Target, a plasmid recombination protein from Bacteroidales: MGATSIHVQAVKPGSEIHNFREKELDYVRPELSHLNESWVGDSISHRLESAKQRYLDTVGQKMQAKAAPIREGVIVIKQETTMQELQQFATVCKERFGIEAFQIHIHKDEGYMNAKQSSGHLTFMPM

Starting minibinder: NKFSMIFEDPFEYEPDEKQMKKIRKFFEKLAEEYGEFLGAEEDEDDDGNPTFDLKMKFDFKDFVQ

Co-folded model of the target and the binder:
Amino acid sequence: MGATSIHVQAVKPGSEIHNFREKELDYVRPELSHLNESWVGDSISHRLESAKQRYLDTVGQKMQAKAAPIREGVIVIKQETTMQELQQFATVCKERFGIEAFQIHIHKDEGYMNAKQSSGHLTFMPM
Amino acid sequence: NKFSMIFEDPFEYEPDEKQMKKIRKFFEKLAEEYGEFLGAEEDEDDDGNPTFDLKMKFDFKDFVQ
Repeated sequence: MGATSIHVQAVKPGSEIHNFREKELDYVRPELSHLNESWVGDSISHRLESAKQRYLDTVGQKMQAKAAPIREGVIVIKQETTMQELQQFATVCKERFGIEAFQIHIHKDEGYMNAKQSSGHLTFMPM
Repeated sequence: NKFSMIFEDPFEYEPDEKQMKKIRKFFEKLAEEYGEFLGAEEDEDDDGNPTFDLKMKFDFKDFVQ
């Protein structure tokens, strides 16, 4: 078992496009995209608008446009990790710390792309 | 393989940097309880928003029991 990592950042405009594979990406193997799984309890836009409204109602001022109330954690996982394990992890985060995950996306179609390199196409592992 | 978790945290109306430090400490504590915390780096994205990377030894199977 090797080390793993979590990267936490503000949600970006392209996050949902990336997570649903709505465009072709260089580091993605489309033949494996059927192995991806998603759980969506709510949309980013709905939660963002709810947070903005709650802020206005509570503070009496509009939330700044630069504020980032919705975040994304990206975690390296093993091939055998399941959605059930990740949903339980999210439940622990909510119960212990109040961190409420409302979307989970498993990406199994990223990584090594040897087959495309053998045809002469430039392919690389994303950072 | 990776997973993305889209979440909202409970640290209401504090500055983003303070919120992110609390989130980082929670994941550090979780890593220590279920595995091993190996280190963290804080940074900023292109828009100046705080980010962090947290390295750990961790097994998600420990949450299903």

All structures and binding effects here are model predictions, so experiments might show something different.

## Variant 1: M5L/D16Q/I23V

Binder loop residue Met5 lay against target Phe89 and Ala101. In the binder's helix, Asp16 formed a salt bridge with target Arg71, and Ile23 packed against that arginine.

The variant was predicted to engage the target about as tightly as the starting design, which remained the current lead. Leu5 touched target Ala101 and Ile104, while Val23 scarcely reached Arg71. Gln16 gave up the salt bridge but hydrogen-bonded to the target's Lys66 backbone, so gains and losses may have cancelled.

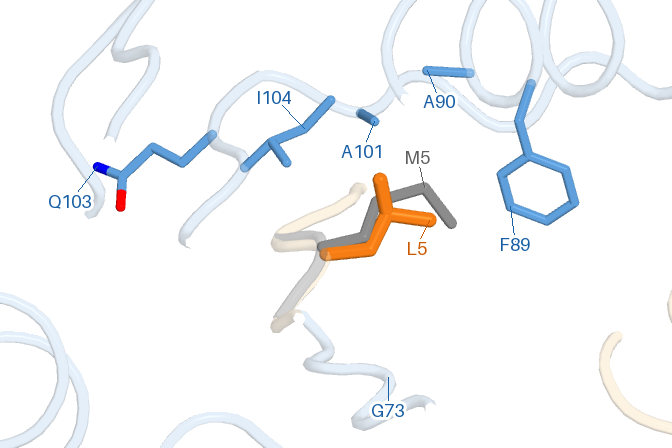
M5L near target Phe89, Ala101 and Ile104, with the old side chain gray, the new one orange and target residues blue. In every panel, a dashed line is a polar contact in that particular model; only those that persist from model to model count as bonds in the text.

## Variant 2: M5I/I6M/Q19F

Besides Met5, this changed the binder's Ile6, which touched target Val11, Ile44, Glu72, Phe102 and Gln103, and its Gln19, which hydrogen-bonded to target Arg71.

The change hurt predicted binding and was dropped. Ile5 traded target Phe89 for Ala90, Met6 lost Val11, and Phe19 rested on Arg71 without a hydrogen bond. Binder Asp9 also lost its salt bridge to Arg71. Weaker polar pairing with that arginine is one possible cause.

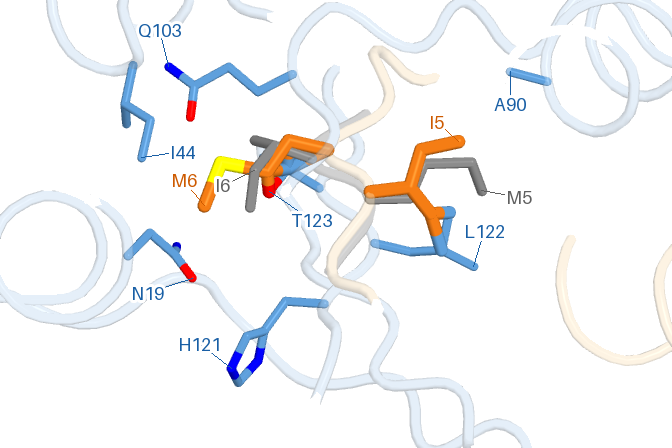
I6M and M5I, with target residues including Ile44, Ala90 and Gln103.

## Variant 3: Y13F/F26A/V64L

The binder's loop residue Tyr13 sat on target Tyr55, Thr58 and Val59. Its helical Phe26 touched target Phe97 and Ile99, and its Val64 met target Gln84 and Glu85.

Predicted binding improved, making this the current lead. Phe13 and Leu64 kept the same partners, while Ala26 retained only Phe97. Removing a hydroxyl at 13 may suit that fairly nonpolar patch, but no substitution was tested separately.

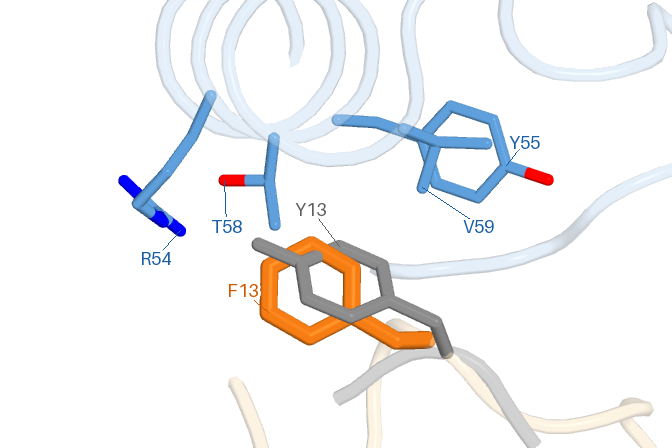
Y13F beside target Arg54, Tyr55, Thr58 and Val59.

## Variant 4: F3L

Phe3, in the binder's N-terminal loop, nestled among target Ile75, Ile77, Leu86, Phe89, Ile104 and Ile106.

F3L was predicted to preserve affinity, and the current lead stayed. Leu3 lost target Phe89 and Ile106 but kept the rest, including a backbone hydrogen bond with Ile75. This hydrophobic site apparently did not need an aromatic ring.

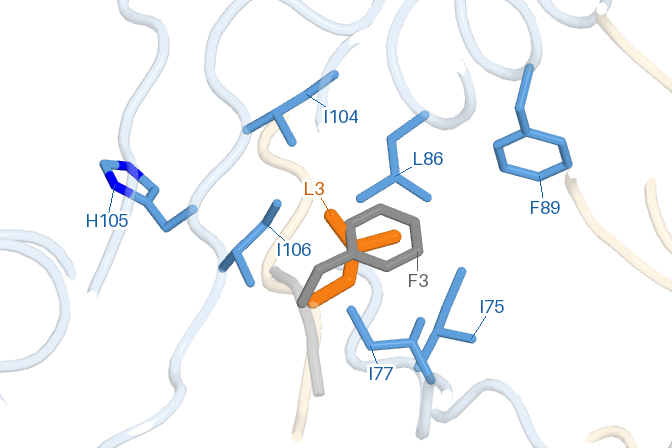
F3L among target Ile75, Ile77, Leu86, Phe89, Ile104 and Ile106.

## Variant 5: F27E/K57G/D62F

The binder's helical Phe27 packed against target Ile6 and Phe89. Its strand residue Lys57 lay along target Met1, Gly2 and Ala3, and its Asp62 only grazed Met1.

In the prediction, this variant fell far below the current lead. No reliable pose emerged, so its contacts are unknown. Burying glutamate in a hydrophobic site is a plausible cause, though glycine could also have loosened the strand.

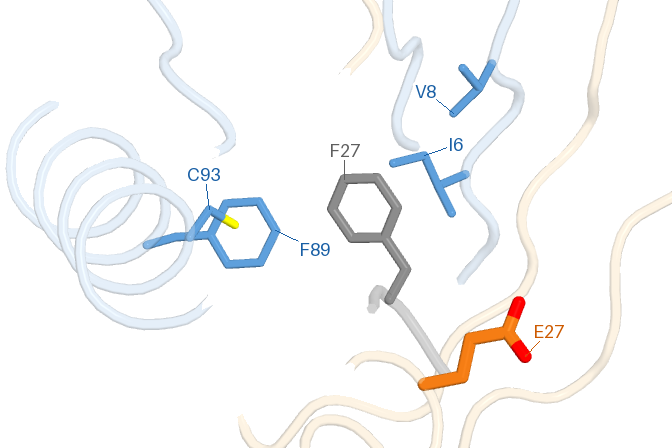
F27E overlaid on the earlier design's pose, near target Ile6, Val8, Phe89 and Cys93.

## Variant 6: E8R

Binder loop residue Glu8 formed salt bridges with target Arg47 and Arg54 and touched Ile70.

The binder bearing E8R was predicted to hold the target about as tightly as the current lead, and was not kept. Arg8 sat near the like-charged Arg54 but found a salt bridge with target Glu100. With both charges nearby, the site seemed able to accommodate either sign.

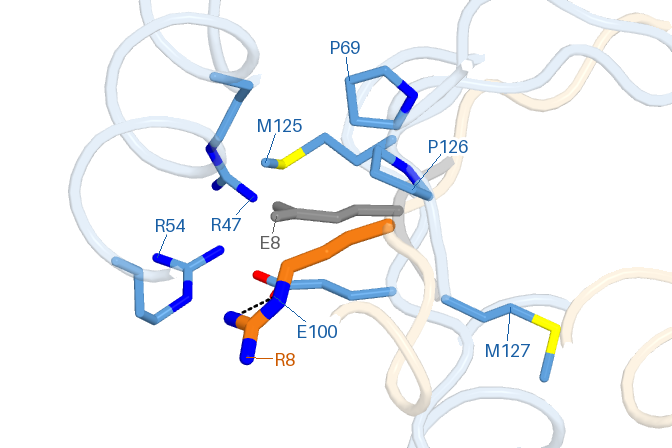
E8R near target Arg47, Arg54 and Glu100.

## Variant 7: P10E

Pro10, in the same binder loop, rested on target Gly98 and Ile99.

The change was neutral for predicted binding, leaving the current lead in place. Glu10 lost Ile99 but made a backbone hydrogen bond with Gly98. Unlike proline, glutamate has a backbone NH to donate, which may have offset the lost packing.

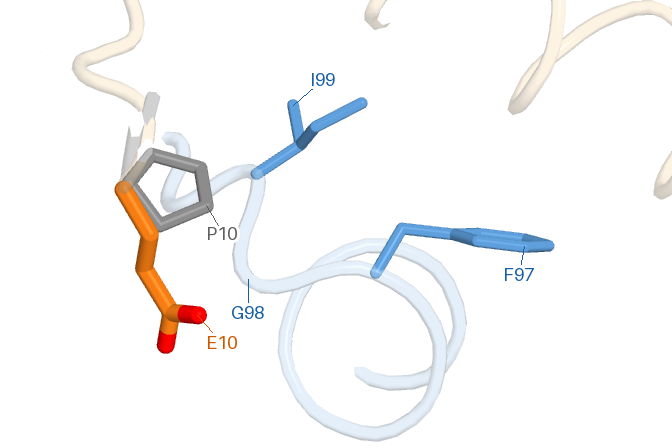
P10E beside target Phe97, Gly98 and Ile99.

## Variant 8: E8P/K57Y/L64A

This replaced the binder's Glu8, paired with target Arg47 and Arg54; its Lys57, alongside the target's N-terminus; and its Leu64, against target Gln84 and Glu85.

Predicted binding was essentially unchanged, so the current lead stood. Pro8 gave up the salt bridges and touched target Phe102, Tyr57 kept the same neighbors, and Ala64 held only Glu85. Binder Asp9 gained a backbone hydrogen bond with target Pro69. As with E8R, the Glu8 salt bridges looked dispensable.

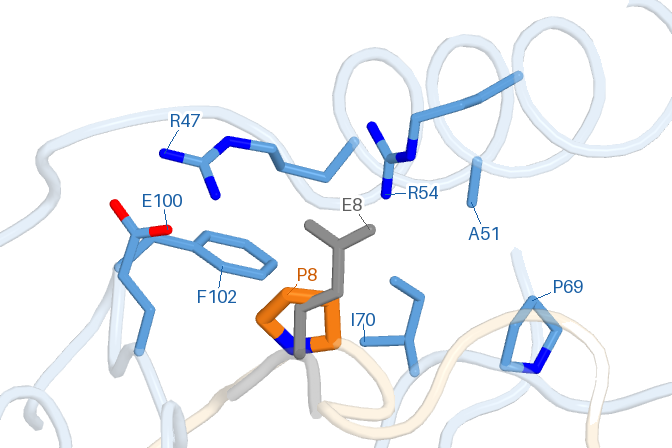
E8P near target Arg47, Arg54, Glu100 and Phe102.

## Variant 9: E8P/A26E/P50K

Here the substitution of the binder's salt-bridging Glu8 came with changes at Ala26, which touched target Phe97, and strand residue Pro50, which just brushed target Val8.

This combination was predicted to reduce affinity and was discarded. Pro8 again met target Phe102, Glu26 stayed on Phe97, and Lys50 came marginally near Val8 and Arg71. Since E8P had been tolerated in variant 8, the likelier culprits were a carboxylate against an aromatic ring or a lysine near an arginine.

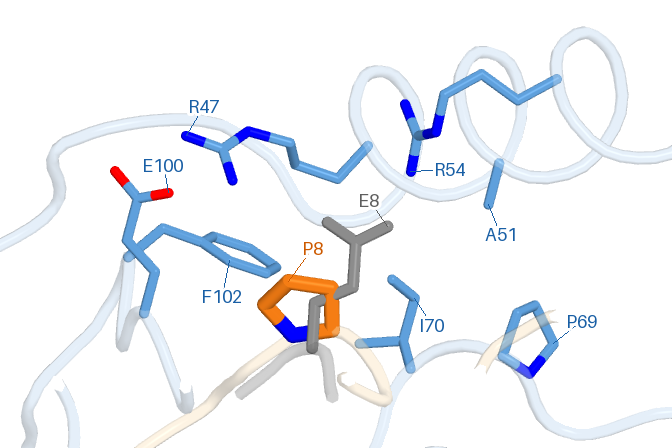
E8P in this variant, with target Arg54, Pro69, Ile70 and Phe102.

## Variant 10: T51D/K61G/F63W

The binder's strand residue Thr51 touched target His7 and Gln9. In its C-terminal loop, Lys61 skimmed target Glu85, and Phe63 lay on target Gln88, Phe89 and Val92.

The variant underperformed the current lead in the prediction. Asp51 gained a hydrogen bond to His7, but binder Asp53 lost its own, and Gly61 remained peripheral. Trp63 no longer touched Gln88. The bond to His7 had merely changed hands, and the bulkier ring may have fitted the target helix less well.

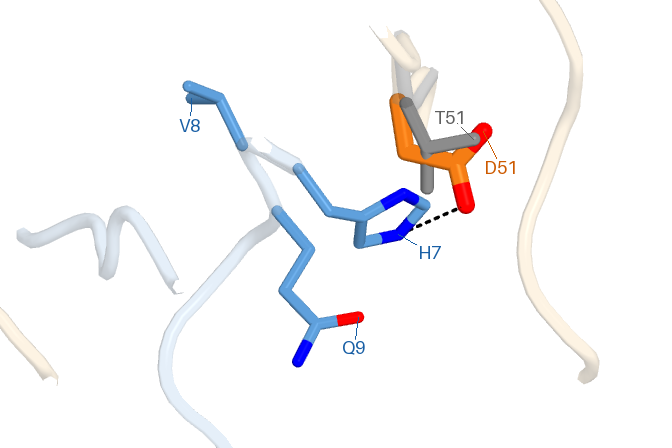
T51D beside target His7, Val8 and Gln9.

## Variant 11: K2H/M20N/F63Y

Binder Lys2 touched target Val74 and formed a salt bridge with Glu110. The binder's helical Met20 packed against target Val8 and Arg71, and its Phe63 against Gln88, Phe89 and Val92.

This binder was predicted to engage the target less tightly than the current lead, which was retained. His2 hydrogen-bonded to target His107 and Glu110, but Asn20 hardly reached the target, and Tyr63, like Trp63, lost Gln88. Binder Asp16 also lost its Arg71 salt bridge. The short, polar asparagine probably covered Val8 poorly, though its effect was not isolated.

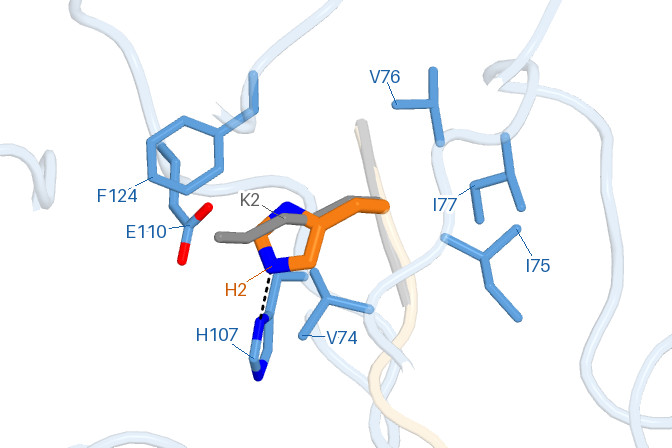
K2H near target Val74, His107 and Glu110.

## Variant 12: D53L

Asp53, on the binder strand that paired with the target's N-terminal strand, hydrogen-bonded to target His7.

The change made no real difference to predicted binding and was not carried forward. Leu53 packed against target Ser5 and His7 instead, suggesting that nonpolar contact could stand in for the hydrogen bond.

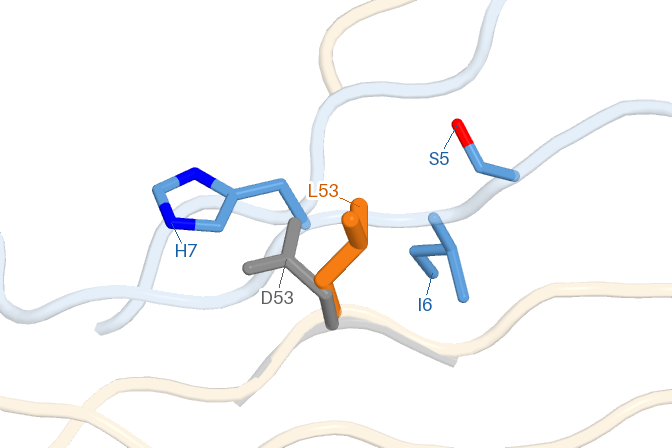
D53L beside target Ser5, Ile6 and His7.

## Variant 13: F3M

This returned to binder Phe3 and its hydrophobic site around target Ile75, Ile77, Leu86, Phe89, Ile104 and Ile106.

The prediction showed stronger binding, and F3M joined the current lead. Met3 lost target Phe89 and Ile104 but, unlike Leu3, kept Ile106. A flexible, unbranched side chain may have fitted more comfortably, although the contacts alone did not explain the gain.

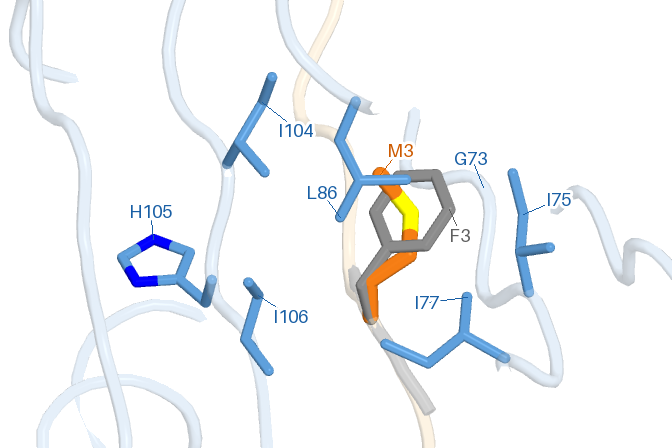
F3M among target Ile75, Ile77, Leu86, Ile104 and Ile106.

## Variant 14: E12A/E32K/L54M

The binder's loop residue Glu12 formed a salt bridge with target Arg54, while its helical Glu32 had no steady partner. Its strand residue Leu54 packed against target Ile6 and hydrogen-bonded to it through the backbone.

Compared with the current lead, the variant was predicted to lose affinity, and it was set aside. Met54 kept both interactions and Lys32 remained free. Ala12 lost the salt bridge, and binder Asp16 let go of target Ala68 and Arg71. Those polar losses were the most apparent explanation.

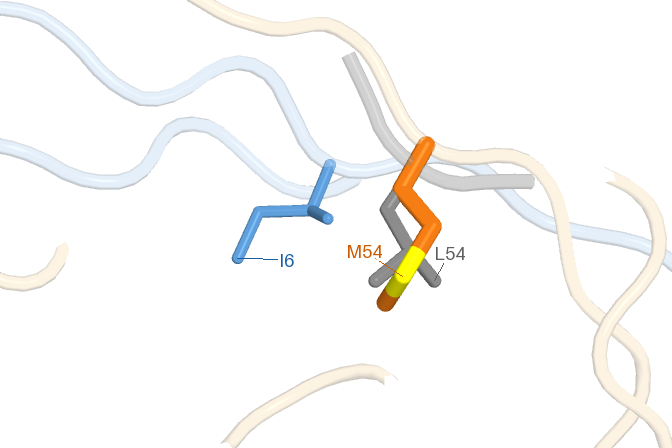
L54M beside target Ile6.

## Variant 15: L30I/L54I/F60H

The binder's helical Leu30 touched target Phe97, and its Leu54 touched target Ile6. Its loop residue Phe60 sat among target Ile75, Ile77, Thr81, Leu86 and Phe89.

The modelled binder performed far worse than the current lead. Ile30 added target Cys93, but Ile54 kept only its backbone bond, and His60 left the hydrophobic pocket, just grazing target Met1. Losing that aromatic anchor probably mattered most, with a possible contribution from the lost Ile6 packing.

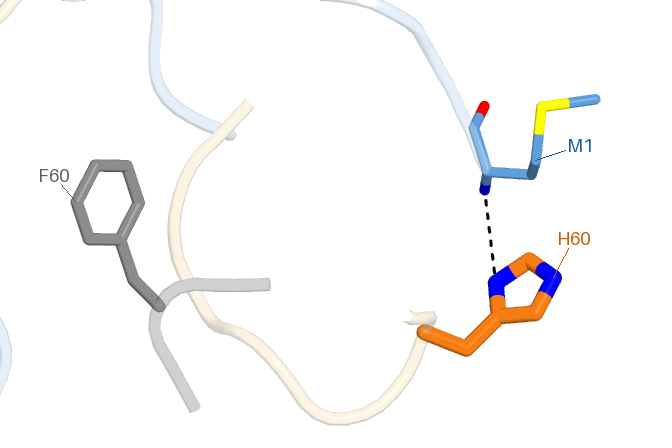
F60H near target Met1, with the old binder overlaid on the new pose.

## Variant 16: M5D/D46E/F58M

All three were binder loop positions. Met5 touched target Phe89 and Ala101 and made a backbone hydrogen bond with Gly73, Asp46 had no steady contact, and Phe58 bonded through its backbone to target Gly2.

The binder bearing these substitutions was predicted to engage the target more tightly and became the current lead. The pose shifted. Asp5 and Glu46 had no steady partners, Met58 kept the Gly2 bond, and binder Asn1 left target Ile77. Binder Phe13, Gln19 and Ile23 gained packing against target Arg54, Arg71 and Ile99, respectively. Releasing the binder's N-terminus may have let its helix seat better, but no single substitution can be credited.

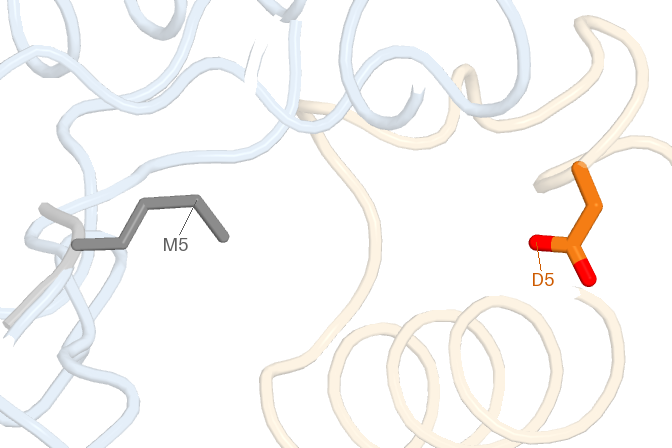
M5D with the old binder overlaid on the new pose and no target residue close enough to be drawn.

## Variant 17: F52M

Binder strand residue Phe52 packed against target Val8 and made backbone hydrogen bonds with His7 and Val8.

The change hurt predicted binding, so Phe52 stayed. Met52 kept all those contacts, which left the decline largely unexplained, though binder Asp16 lost its bond to the target's Ala68 backbone. A rigid ring may fill the space beside Val8 better.

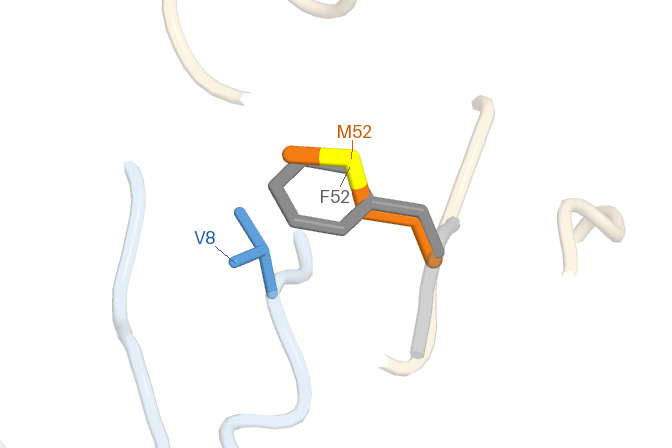
F52M beside target Val8.

## Variant 18: E33D/G35S/D59F

The binder's helical Glu33 formed a salt bridge with target Arg96, and its loop residue Asp59 formed one with target Lys78. Binder Gly35 lay at the fringe of target Met1.

Predicted binding was much weaker than the current lead's, and the variant was dropped. The model could not place it confidently. Phenylalanine cannot form a salt bridge, aspartate may have been too short to reach Arg96, and serine may have strained the loop, but these remain guesses.

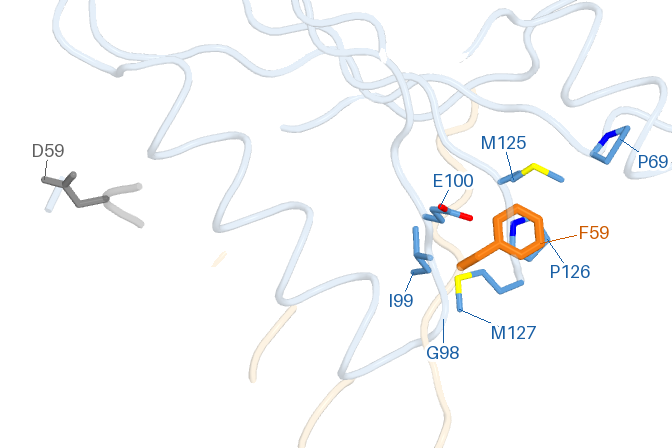
D59F overlaid on the earlier design's pose, with target residues including Gly98, Ile99 and Pro126.

## The best design

Variant 16 was best overall, combining Y13F/F26A/V64L, F3M and M5D/D46E/F58M. It was predicted to bind far better than the start, with a confidently modelled interface.

Final sequence: NKMSDIFEDPFEFEPDEKQMKKIRKAFEKLAEEYGEFLGAEEDEDEDGNPTFDLKMKMDFKDFLQ

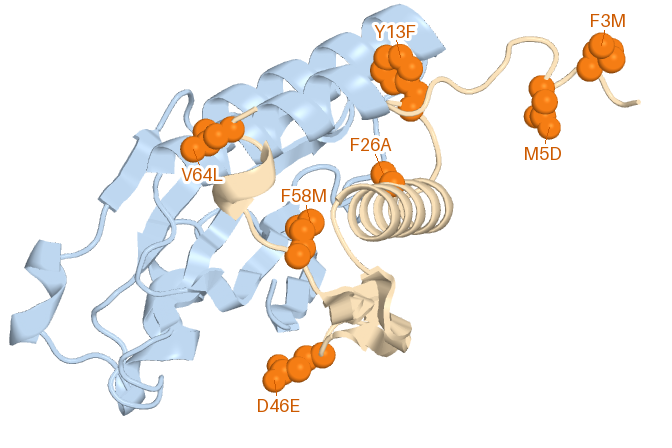
The final complex, with the target pale blue, the binder pale orange and side chains that differ from the start as orange spheres.

## What this target wants

The predictions favor a binder strand paired with the target's N-terminal strand, supported by hydrophobic side chains. Binder Phe52 covered target Val8, Leu54 and Met56 covered Ile6, and Phe27 reached Ile6, Val8, Phe89 and Cys93. Binder Phe60 filled the pocket at target Ile75, Ile77, Leu86 and Phe89, with Phe63 nearby. Nonpolar residues also suited binder positions 13, 20 and 23.

Around that core, the predictions favor acidic partners for the target's basic residues: binder Glu12 for Arg54, Asp16 for Arg71, Glu33 for Arg96, Asp47 for Lys12 and Asp59 for Lys78. The Asp16 pairing looked replaceable in variant 1. Binder positions 8, 10 and 53 tolerated quite different side chains, and the first ten residues, including Met3, were absent from the final predicted interface.

The predictions argue against methionine at binder position 52, polar or charged residues at 20, 27 and 60, larger rings at 63, and disturbing the acids at 12, 33 and 59. Only the first of those warnings came from a lone substitution, so the others are less certain.